# Side-chain replacements in a minibinder directed at a Sneathia HicB-like antitoxin

Target sequence: MAKEVIYPVIVTLTEDNFYEVNIPDFNLELGAYGETIEEAMNMALEVVSTMIYETGKIPSPSKIKELQKGLKENQFVGIVSFNPDYEYSLIKQVYKNKMVSLPSWLIELAKNKNINCSQLLQQALKKELKIKSID

Starting binder sequence: SRRRREQRRLFIFLILLVQIIVEGPGSEEAREARRLFDEYAPKLDPRKAEFLEKYIERKAARRRRAQ

Predicted complex (target, then binder):
């Protein structure tokens, strides 16, 4: 299983102090932008993920060193890390049961409050694993 | 959410139109892309729509200076 696909992107700091992102592997001259690098790169990931989801295609990434050869002074290479196993699994989610042992009093309290234990555990695991791009 | 997904799809649609507009000014394709942009841009987040409009203007201005 492929873990991640690393897409290099060309980030340009404009005269108006915006960051514009060219995403060459998706043929997007303007694929994202932001007032900060973080904002621009987060939007770039959203665009890449959406393009892959809508087309069903995962393009082969360009080589970082090749993009670096043509940079202007106001440009740099940014990195978009797309995880195909993770992002693809959001479309075709496969759930498996996980058996856990909990104190009986806690189980009864959770039942009485109609707590979705699976959802709560999933959220806790995502937090511990530092998975920030998953809703 | 469904709303966030629709806004992302709309944004991507609009950036593809913008690309057509700025790469082929005066073409039939660019005129149609501009018409569609004007029709659908009001449905996008206003800050994003404003940025796309300014981007089109900046590219047009840069092209005029290069002549």
């Amino acid at each position: 299983m492929a873990k991640e696909v690393i897409y290099p992107v060309i980030v340009t700091l404009t005269e108006d102090n915006f960051y514009e992102v060219n995403i060459p592997d998706f043929n997007l001259e303007l694929g994202a932008y932001g007032e900060t690098i973080e904002e621009a790169m987060n939007m770039a990931l959203e665009v890449v993920s959406t393009m892959i989801y809508e087309t069903g295609k995962i393009p082969s990434p360009s080589k970082i060193k090749e993009l670096q050869k043509g940079l202007k002074e106001n440009q740099f290479v940014g990195i978009v890390s797309f995880n195909p196993d993770y992002e693809y699994s959001l479309i075709k989610q496969v759930y498996k049961n996980k058996m856990v042992s909990l104190p009986s009093w806690l189980i009864e309290l959770a039942k009485n409050k109609n707590i979705n234990c699976s959802q709560l555990l999933q959220q806790a695991l995502k937090k511990e694993l530092k998975i920030k791009s998953i809703d | 959410s469904r709303r966030r997904r629709e806004q992302r799809r709309l944004f991507i649609f609009l950036i593809l139109l913008v690309q057509i507009i700025v790469e082929g000014p005066g073409s039939e394709e660019a005129r149609e892309a501009r018409r569609l942009f004007d029709e659908y841009a009001p449905k996008l987040d206003p800050r994003k729509a404003e940025f796309l409009e300014k981007y089109i203007e900046r590219k047009a201005a840069r092209r005029r200076r290069a002549q």

The target is a HicB-like antitoxin domain-containing protein from Sneathia, possibly represented here by a single domain, and the binder is a helical miniprotein of 67 residues. The site combines a helical surface (target M43, E46, V47, T50, M51 and E54), strand residues (including target F18, E20, G31 and Y33) and a loop (target N27 to L30). It thus mixes nonpolar side chains with acidic ones.

In the starting design, binder helix 1 lies against the target's helical surface and loop, while helix 3 mainly covers the strands. All structures and binding effects are computed, and experiments might show otherwise. Each mutant is built from and compared with the reference, the best design up to that point. Residues belong to the binder unless marked as the target's.

## 1. F11L, K48R and Y55F

The replacements considered first are F11L, K48R and Y55F: predicted binding worsens. F11 contacts target Y33, M43 and V47, whereas the smaller leucine retains only target M43. R48 gains a backbone hydrogen bond with target Y33, and F55 adds target E29 to the tyrosine's contacts. Salt bridges form elsewhere, but Q19 loses its hydrogen bond to target N27. Poorer filling at position 11 is a plausible cause, although the replacements are not separated. The starting design remains the reference.

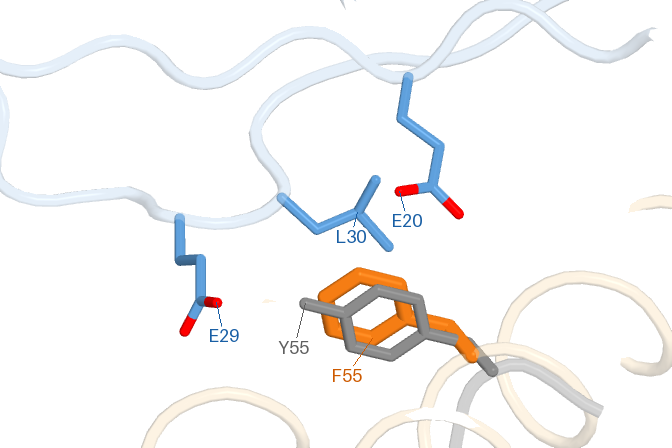
Y55F beside target E20, E29 and L30, with the old side chain in gray, the new one in orange and target residues in blue. Throughout, dashed lines are the polar contacts of just the one model drawn; the discussion ignores those that don't recur across predictions.

## 2. F51L

Computed affinity following F51L turns out far lower. The phenylalanine rests against target F18, E20, L30 and Y33, but the leucine meets target E39 instead, and the binder shifts. Helix 1 also suffers, as F11 leaves target Y33 and I15 leaves target L28 and G31. A flat ring at position 51 probably seats helix 3 on the aromatic strand surface better than a branched side chain can.

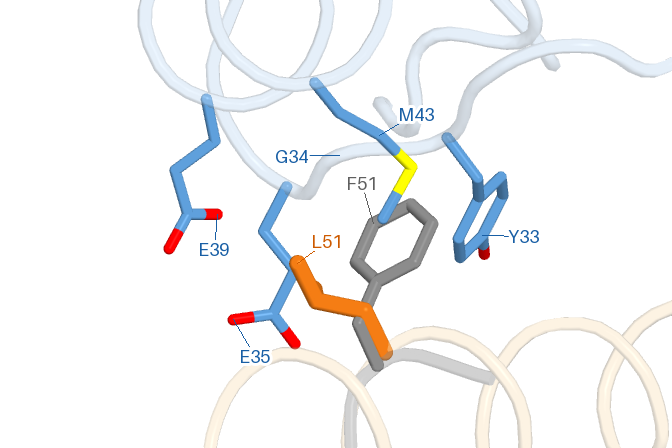
F51L with target Y33, G34, E35, E39 and M43, the old binder superimposed on the new pose.

## 3. R4I, L52E and R58W

When R4I, L52E and R58W enter the binder, predicted affinity falls sharply. The mutant has no reliable placement, so its contacts cannot be read. In the reference, R4 has no lasting partner on the target, L52 grazes target L30, and R58 forms a salt bridge with target E20. Removing that bridge or placing a carboxylate near a nonpolar residue could each be costly.

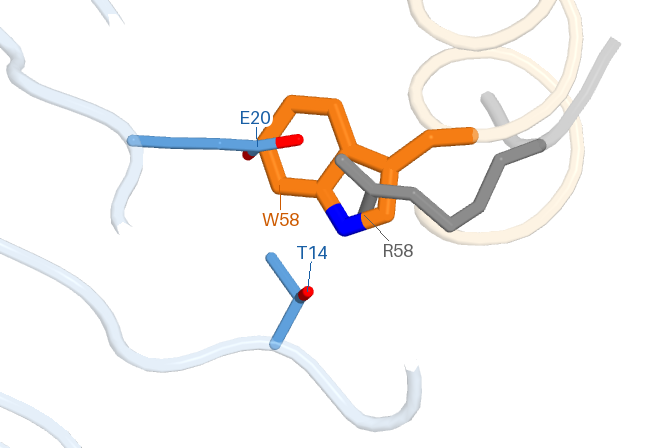
R58W with target T14 and E20, the mutant superimposed on the reference pose.

## 4. K59E

With K59E, the modelled hold of the binder on the target tightens. K59 makes no persistent target contact, while the new glutamate lies near the similarly charged target E29, and F51 loses contact with target L30. These contacts do not explain the gain. K59E is carried forward in the new reference.

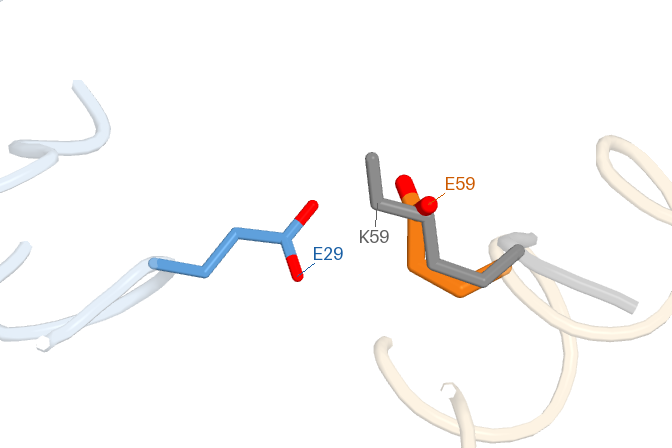
K59E and target E29.

## 5. R5H, R9E and E23K

The combination of R5H, R9E and E23K is predicted to give a much worse binder. R9 pairs with target E54, and E9 turns that attraction into an encounter between negative charges. K23 does the reverse at target E29 and also bridges to target E128. The binder shifts, bringing H5 against target V94 and F13 against target W105 and L125. The reversal at position 9 is a likely but unisolated cause, and the new contacts do not compensate.

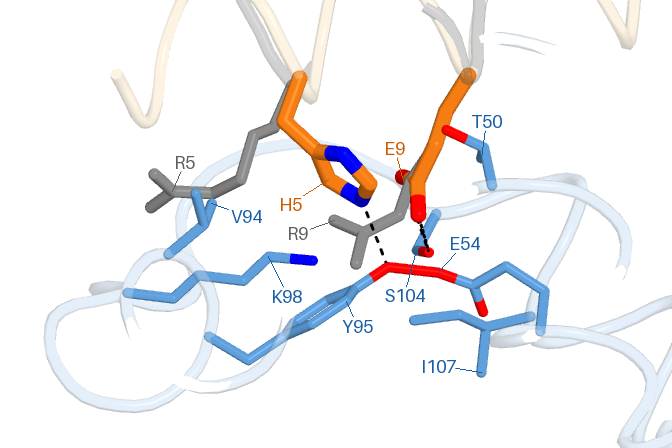
R9E and R5H with target residues including T50, E54 and V94, the old binder superimposed on the new pose.

## 6. F51H

Here the replacement is F51H: predicted binding holds about level. Histidine preserves the contacts with target F18 and Y33 and makes a hydrogen bond to target E20. Elsewhere, K48 settles against target Y33 and L16 leaves target L28. The contrast with leucine suggests that a planar aromatic ring matters more here than hydrophobicity alone. The reference keeps F51.

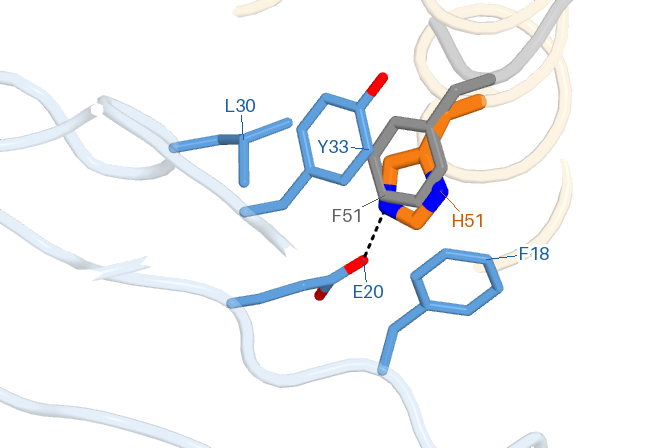
F51H among target F18, E20, L30 and Y33.

## 7. I12Q, Q19F and F51V

Predicted affinity after I12Q, Q19F and F51V comes out far lower. The binder adopts a different pose. Position 12 abandons target V47, T50 and M51 for target Y53 and a hydrogen bond to target E46. F19, whose side chain cannot reproduce the glutamine's hydrogen bonds to the loop backbone, moves onto target V47 and M51, while V51 retains only target Y33. Exchanging polar and nonpolar positions along helix 1 may misalign it, though losing the ring at position 51 could also be responsible.

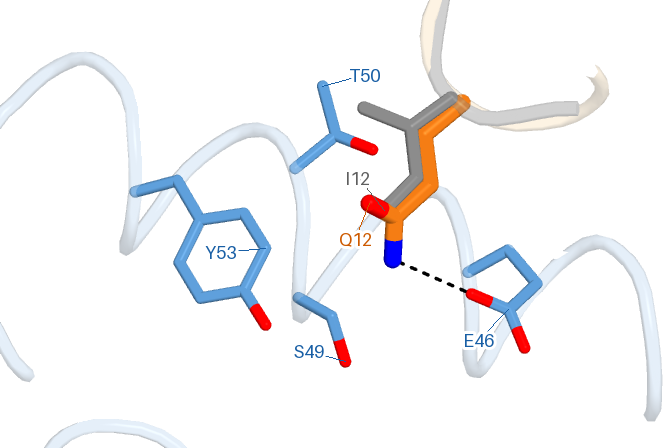
I12Q with target E46, S49, T50 and Y53, the old binder superimposed on the new pose.

## 8. F11W, K43Y and F51H

When F11W, K43Y and F51H are introduced, computed affinity rises. W11 keeps the contacts with target Y33 and M43, gives up target V47, and reaches target L30 and G31. It also hydrogen-bonds to the backbone of target G31, which an indole NH can do and a phenyl ring cannot. H51 again bonds to target E20, and position 43 in helix 2 has no steady partner on the target before or after.

Because F51H alone is about neutral, W11 is the likeliest source of the gain, although an indirect effect of Y43 or cooperation among the replacements is possible. All three join K59E in the new reference.

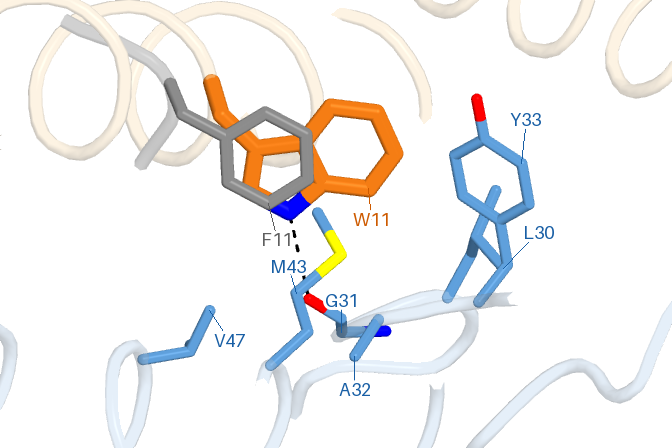
F11W with target L30, G31, A32, Y33, M43 and V47.

## 9. K54R

With K54R, the binder's predicted hold is essentially unchanged. The lysine has no regular target contact, whereas the arginine forms a salt bridge with target D16. An ion pair at the edge of the site may gain little over interaction with water. The replacement is not retained.

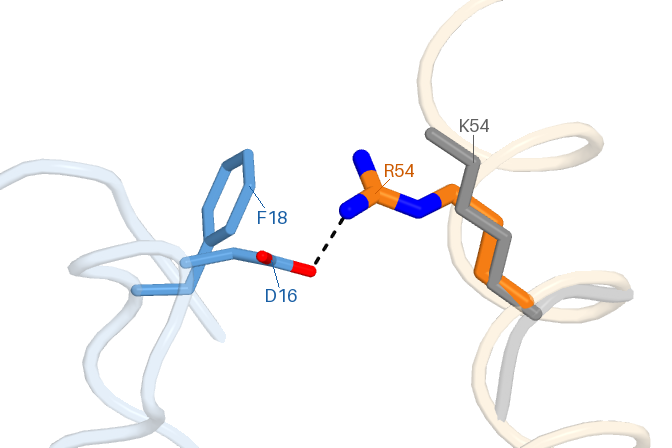
K54R with target D16 and F18.

## 10. R2Q

R2Q is, by prediction, probably a neutral change. Neither residue engages the target consistently from this position at the start of helix 1, so the charge appears dispensable. The reference stays as it is.

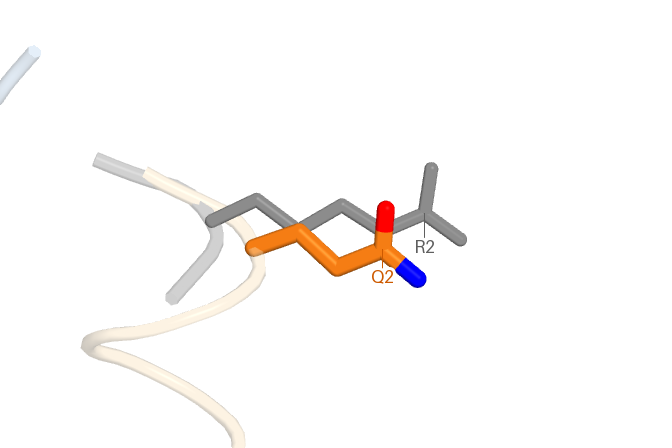
R2Q, with no target residue near enough to be drawn.

## 11. R9K, Q19H and K48R

This mutant carries R9K, Q19H and K48R: modelled binding worsens. K9 preserves the salt bridge with target E54, and R48 preserves the contacts with target Y33 and M43. The conspicuous change is at position 19. Glutamine hydrogen-bonds to the backbone of target N27 and E29 and lies against target L28, whereas histidine only brushes target E29. Loss of this attachment to the loop is the most plausible explanation, though Q19H is not tested alone.

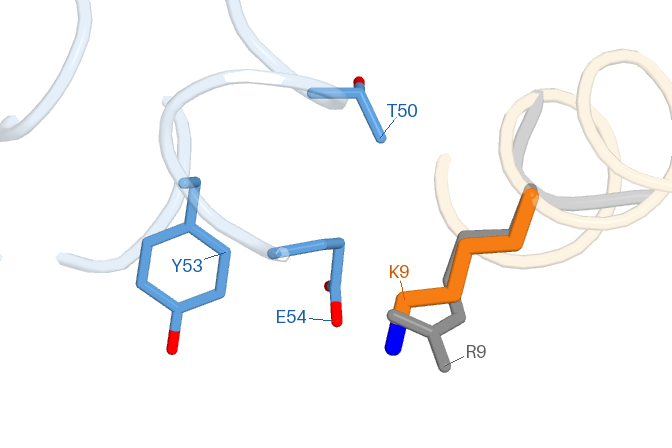
R9K with target T50, Y53 and E54.

## 12. Y55H

Expected affinity following Y55H turns out far lower. Y55 leans on target L30. Histidine keeps that contact and adds a hydrogen bond to target E20, yet the binder shifts. The contacts alone do not account for so large a loss. One possibility is that the larger, less polar six-membered ring is needed to position helix 3 over the loop.

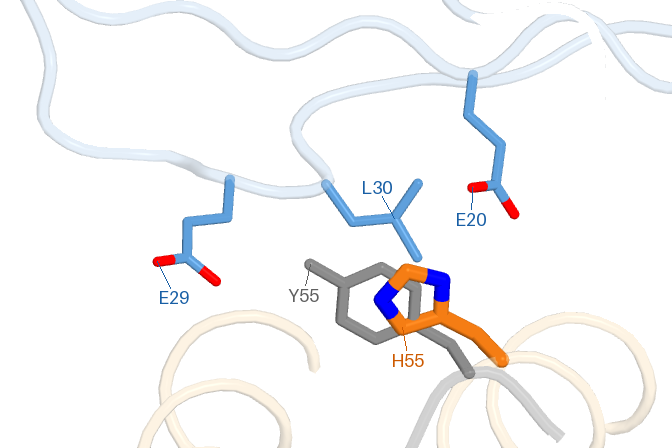
Y55H with target E20, E29 and L30.

## 13. R58E

When R58E is placed in the binder, predicted affinity falls. The salt bridge to target E20 disappears, the glutamate lies near the acidic target D16, and the binder moves. A new bridge from K54 to target D16 does not make up the difference. This acidic part of the target appears to prefer a positive charge at position 58.

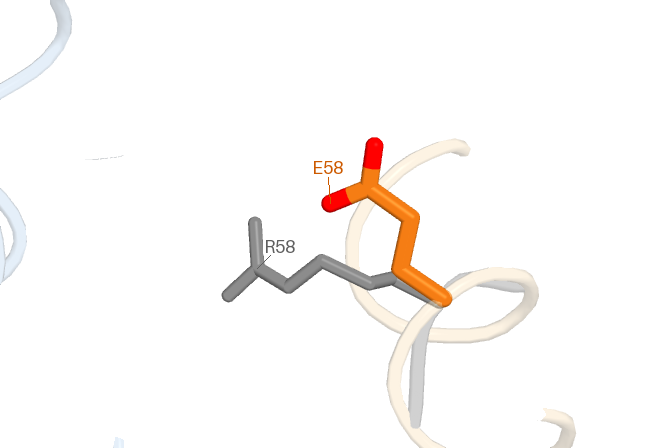
R58E, with the old binder superimposed on the new pose and no target residue near enough to be drawn.

## 14. L16M

With L16M, the computed hold on the target stays about the same. Leucine only skims target L28, while the longer methionine rests against target L28 and M51. The added nonpolar contact may be offset by the cost of ordering a flexible side chain. The reference keeps L16.

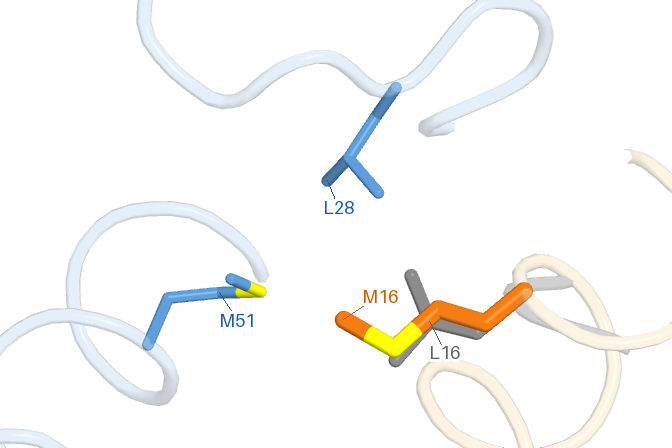
L16M with target L28 and M51.

## 15. F13Y, E23H and Y40Q

Together, F13Y, E23H and Y40Q are predicted to be roughly neutral. H23 exchanges a like-charge approach to target E29 for a hydrogen bond and close contact, and L16 regains target L28. Positions 13 and 40 make no sustained target contact in either design. Relieving the apparent repulsion seems to be worth little, unless the other replacements mask a benefit. None is carried forward.

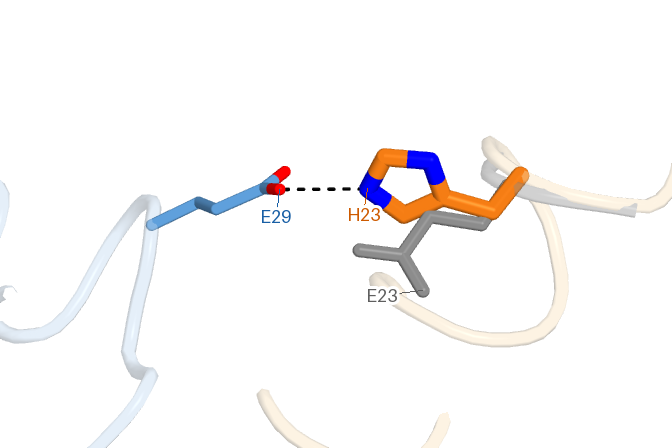
E23H and target E29.

## 16. R4E, I15L and Q19F

The replacements here are R4E, I15L and Q19F: predicted binding worsens greatly. No dependable bound arrangement emerges. In the reference, R4 lacks a stable target contact, I15 fits against target L28 and G31, and Q19 bonds to the loop backbone. Phenylalanine cannot supply those bonds, which fits the losses in the other mutants lacking Q19. The altered branching at position 15 or the added negative charge may also contribute.

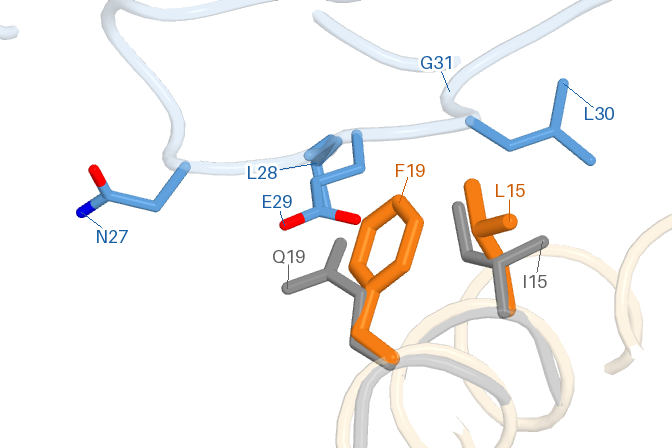
Q19F and I15L with target N27 to G31, the mutant superimposed on the reference pose.

## 17. I12K, V22F and R58K

Modelled affinity after I12K, V22F and R58K comes out far lower. The binder's placement is too uncertain to assign new contacts. I12 normally sits on target V47, T50 and M51, where burying a lysine's charge would probably be costly, in keeping with the loss in the mutant containing I12Q. V22 only lightly touches target E29 in the reference, and R58K conserves the charge facing target E20, but neither replacement can be excluded as a cause.

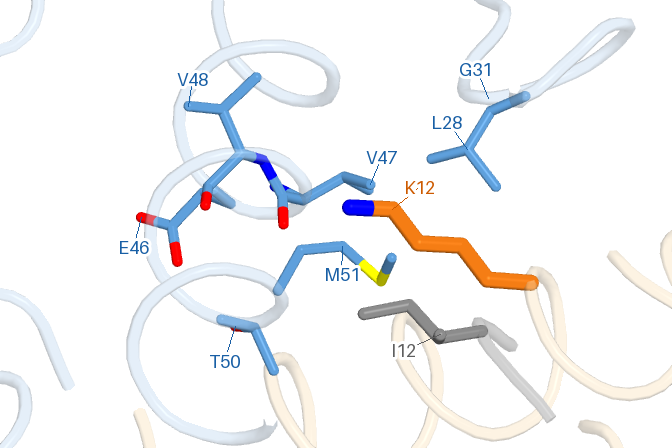
I12K with target residues including V47, T50 and M51, the mutant superimposed on the reference pose.

## 18. R47H

When R47H is introduced, predicted affinity holds roughly steady. Both side chains make only glancing contact with target Y33. The binder shifts, with F13 reaching target L121 and L16 meeting target L28, but without a clear benefit. The replacement is not retained.

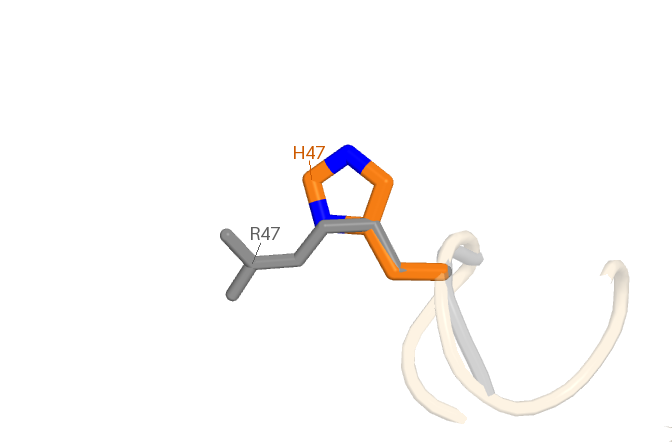
R47H, with the old binder superimposed on the new pose and no target residue near enough to be drawn.

## Final design and the preferences of the site

The best design is mutant 8, which carries F11W, K43Y, F51H and K59E. It is predicted to bind far better than the starting design, and its interface is modelled with confidence.

Final binder sequence: SRRRREQRRLWIFLILLVQIIVEGPGSEEAREARRLFDEYAPYLDPRKAEHLEKYIEREAARRRRAQ

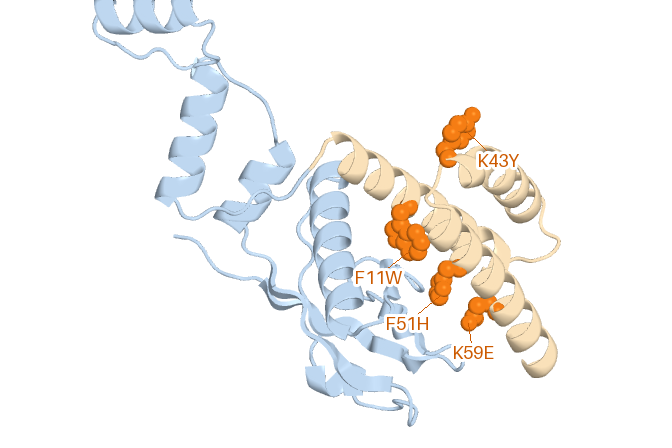
The final complex, with the target in pale blue, the binder in pale orange and side chains that differ from the start as orange spheres.

On helix 1, the predictions favor a nonpolar center with polar attachments on either side. Position 11 suits a large aromatic residue, particularly a tryptophan that covers target Y33 and M43 while bonding to the backbone of target G31. I12 and I15 supply aliphatic contact around target V47, M51 and L28. Q19 ties the helix to the loop backbone, R8 lies against target E46, and a positive residue at position 9 pairs with target E54. These preferences are inferred from contacts and combined replacements.

On helix 3, single replacements give more direct evidence. The predictions favor phenylalanine or histidine at position 51 against target F18 and Y33, tyrosine over histidine at position 55 against target L30, and arginine over glutamate at position 58 opposite target E20. Glutamate is preferred to lysine at position 59, for reasons the contacts leave open. K48, against target Y33 and M43, and R63, bridging to target E29, complete this face.

The predictions argue against branched aliphatic residues at position 51 and acidic ones at position 58. More tentatively, they disfavor a smaller residue at 11, a polar or charged one at 12, an acidic one at 9, and loss of Q19. Extra contacts from positions 16, 23 and 54 bring no clear predicted gain, and a new hydrogen bond or salt bridge is not by itself a sign of a better design.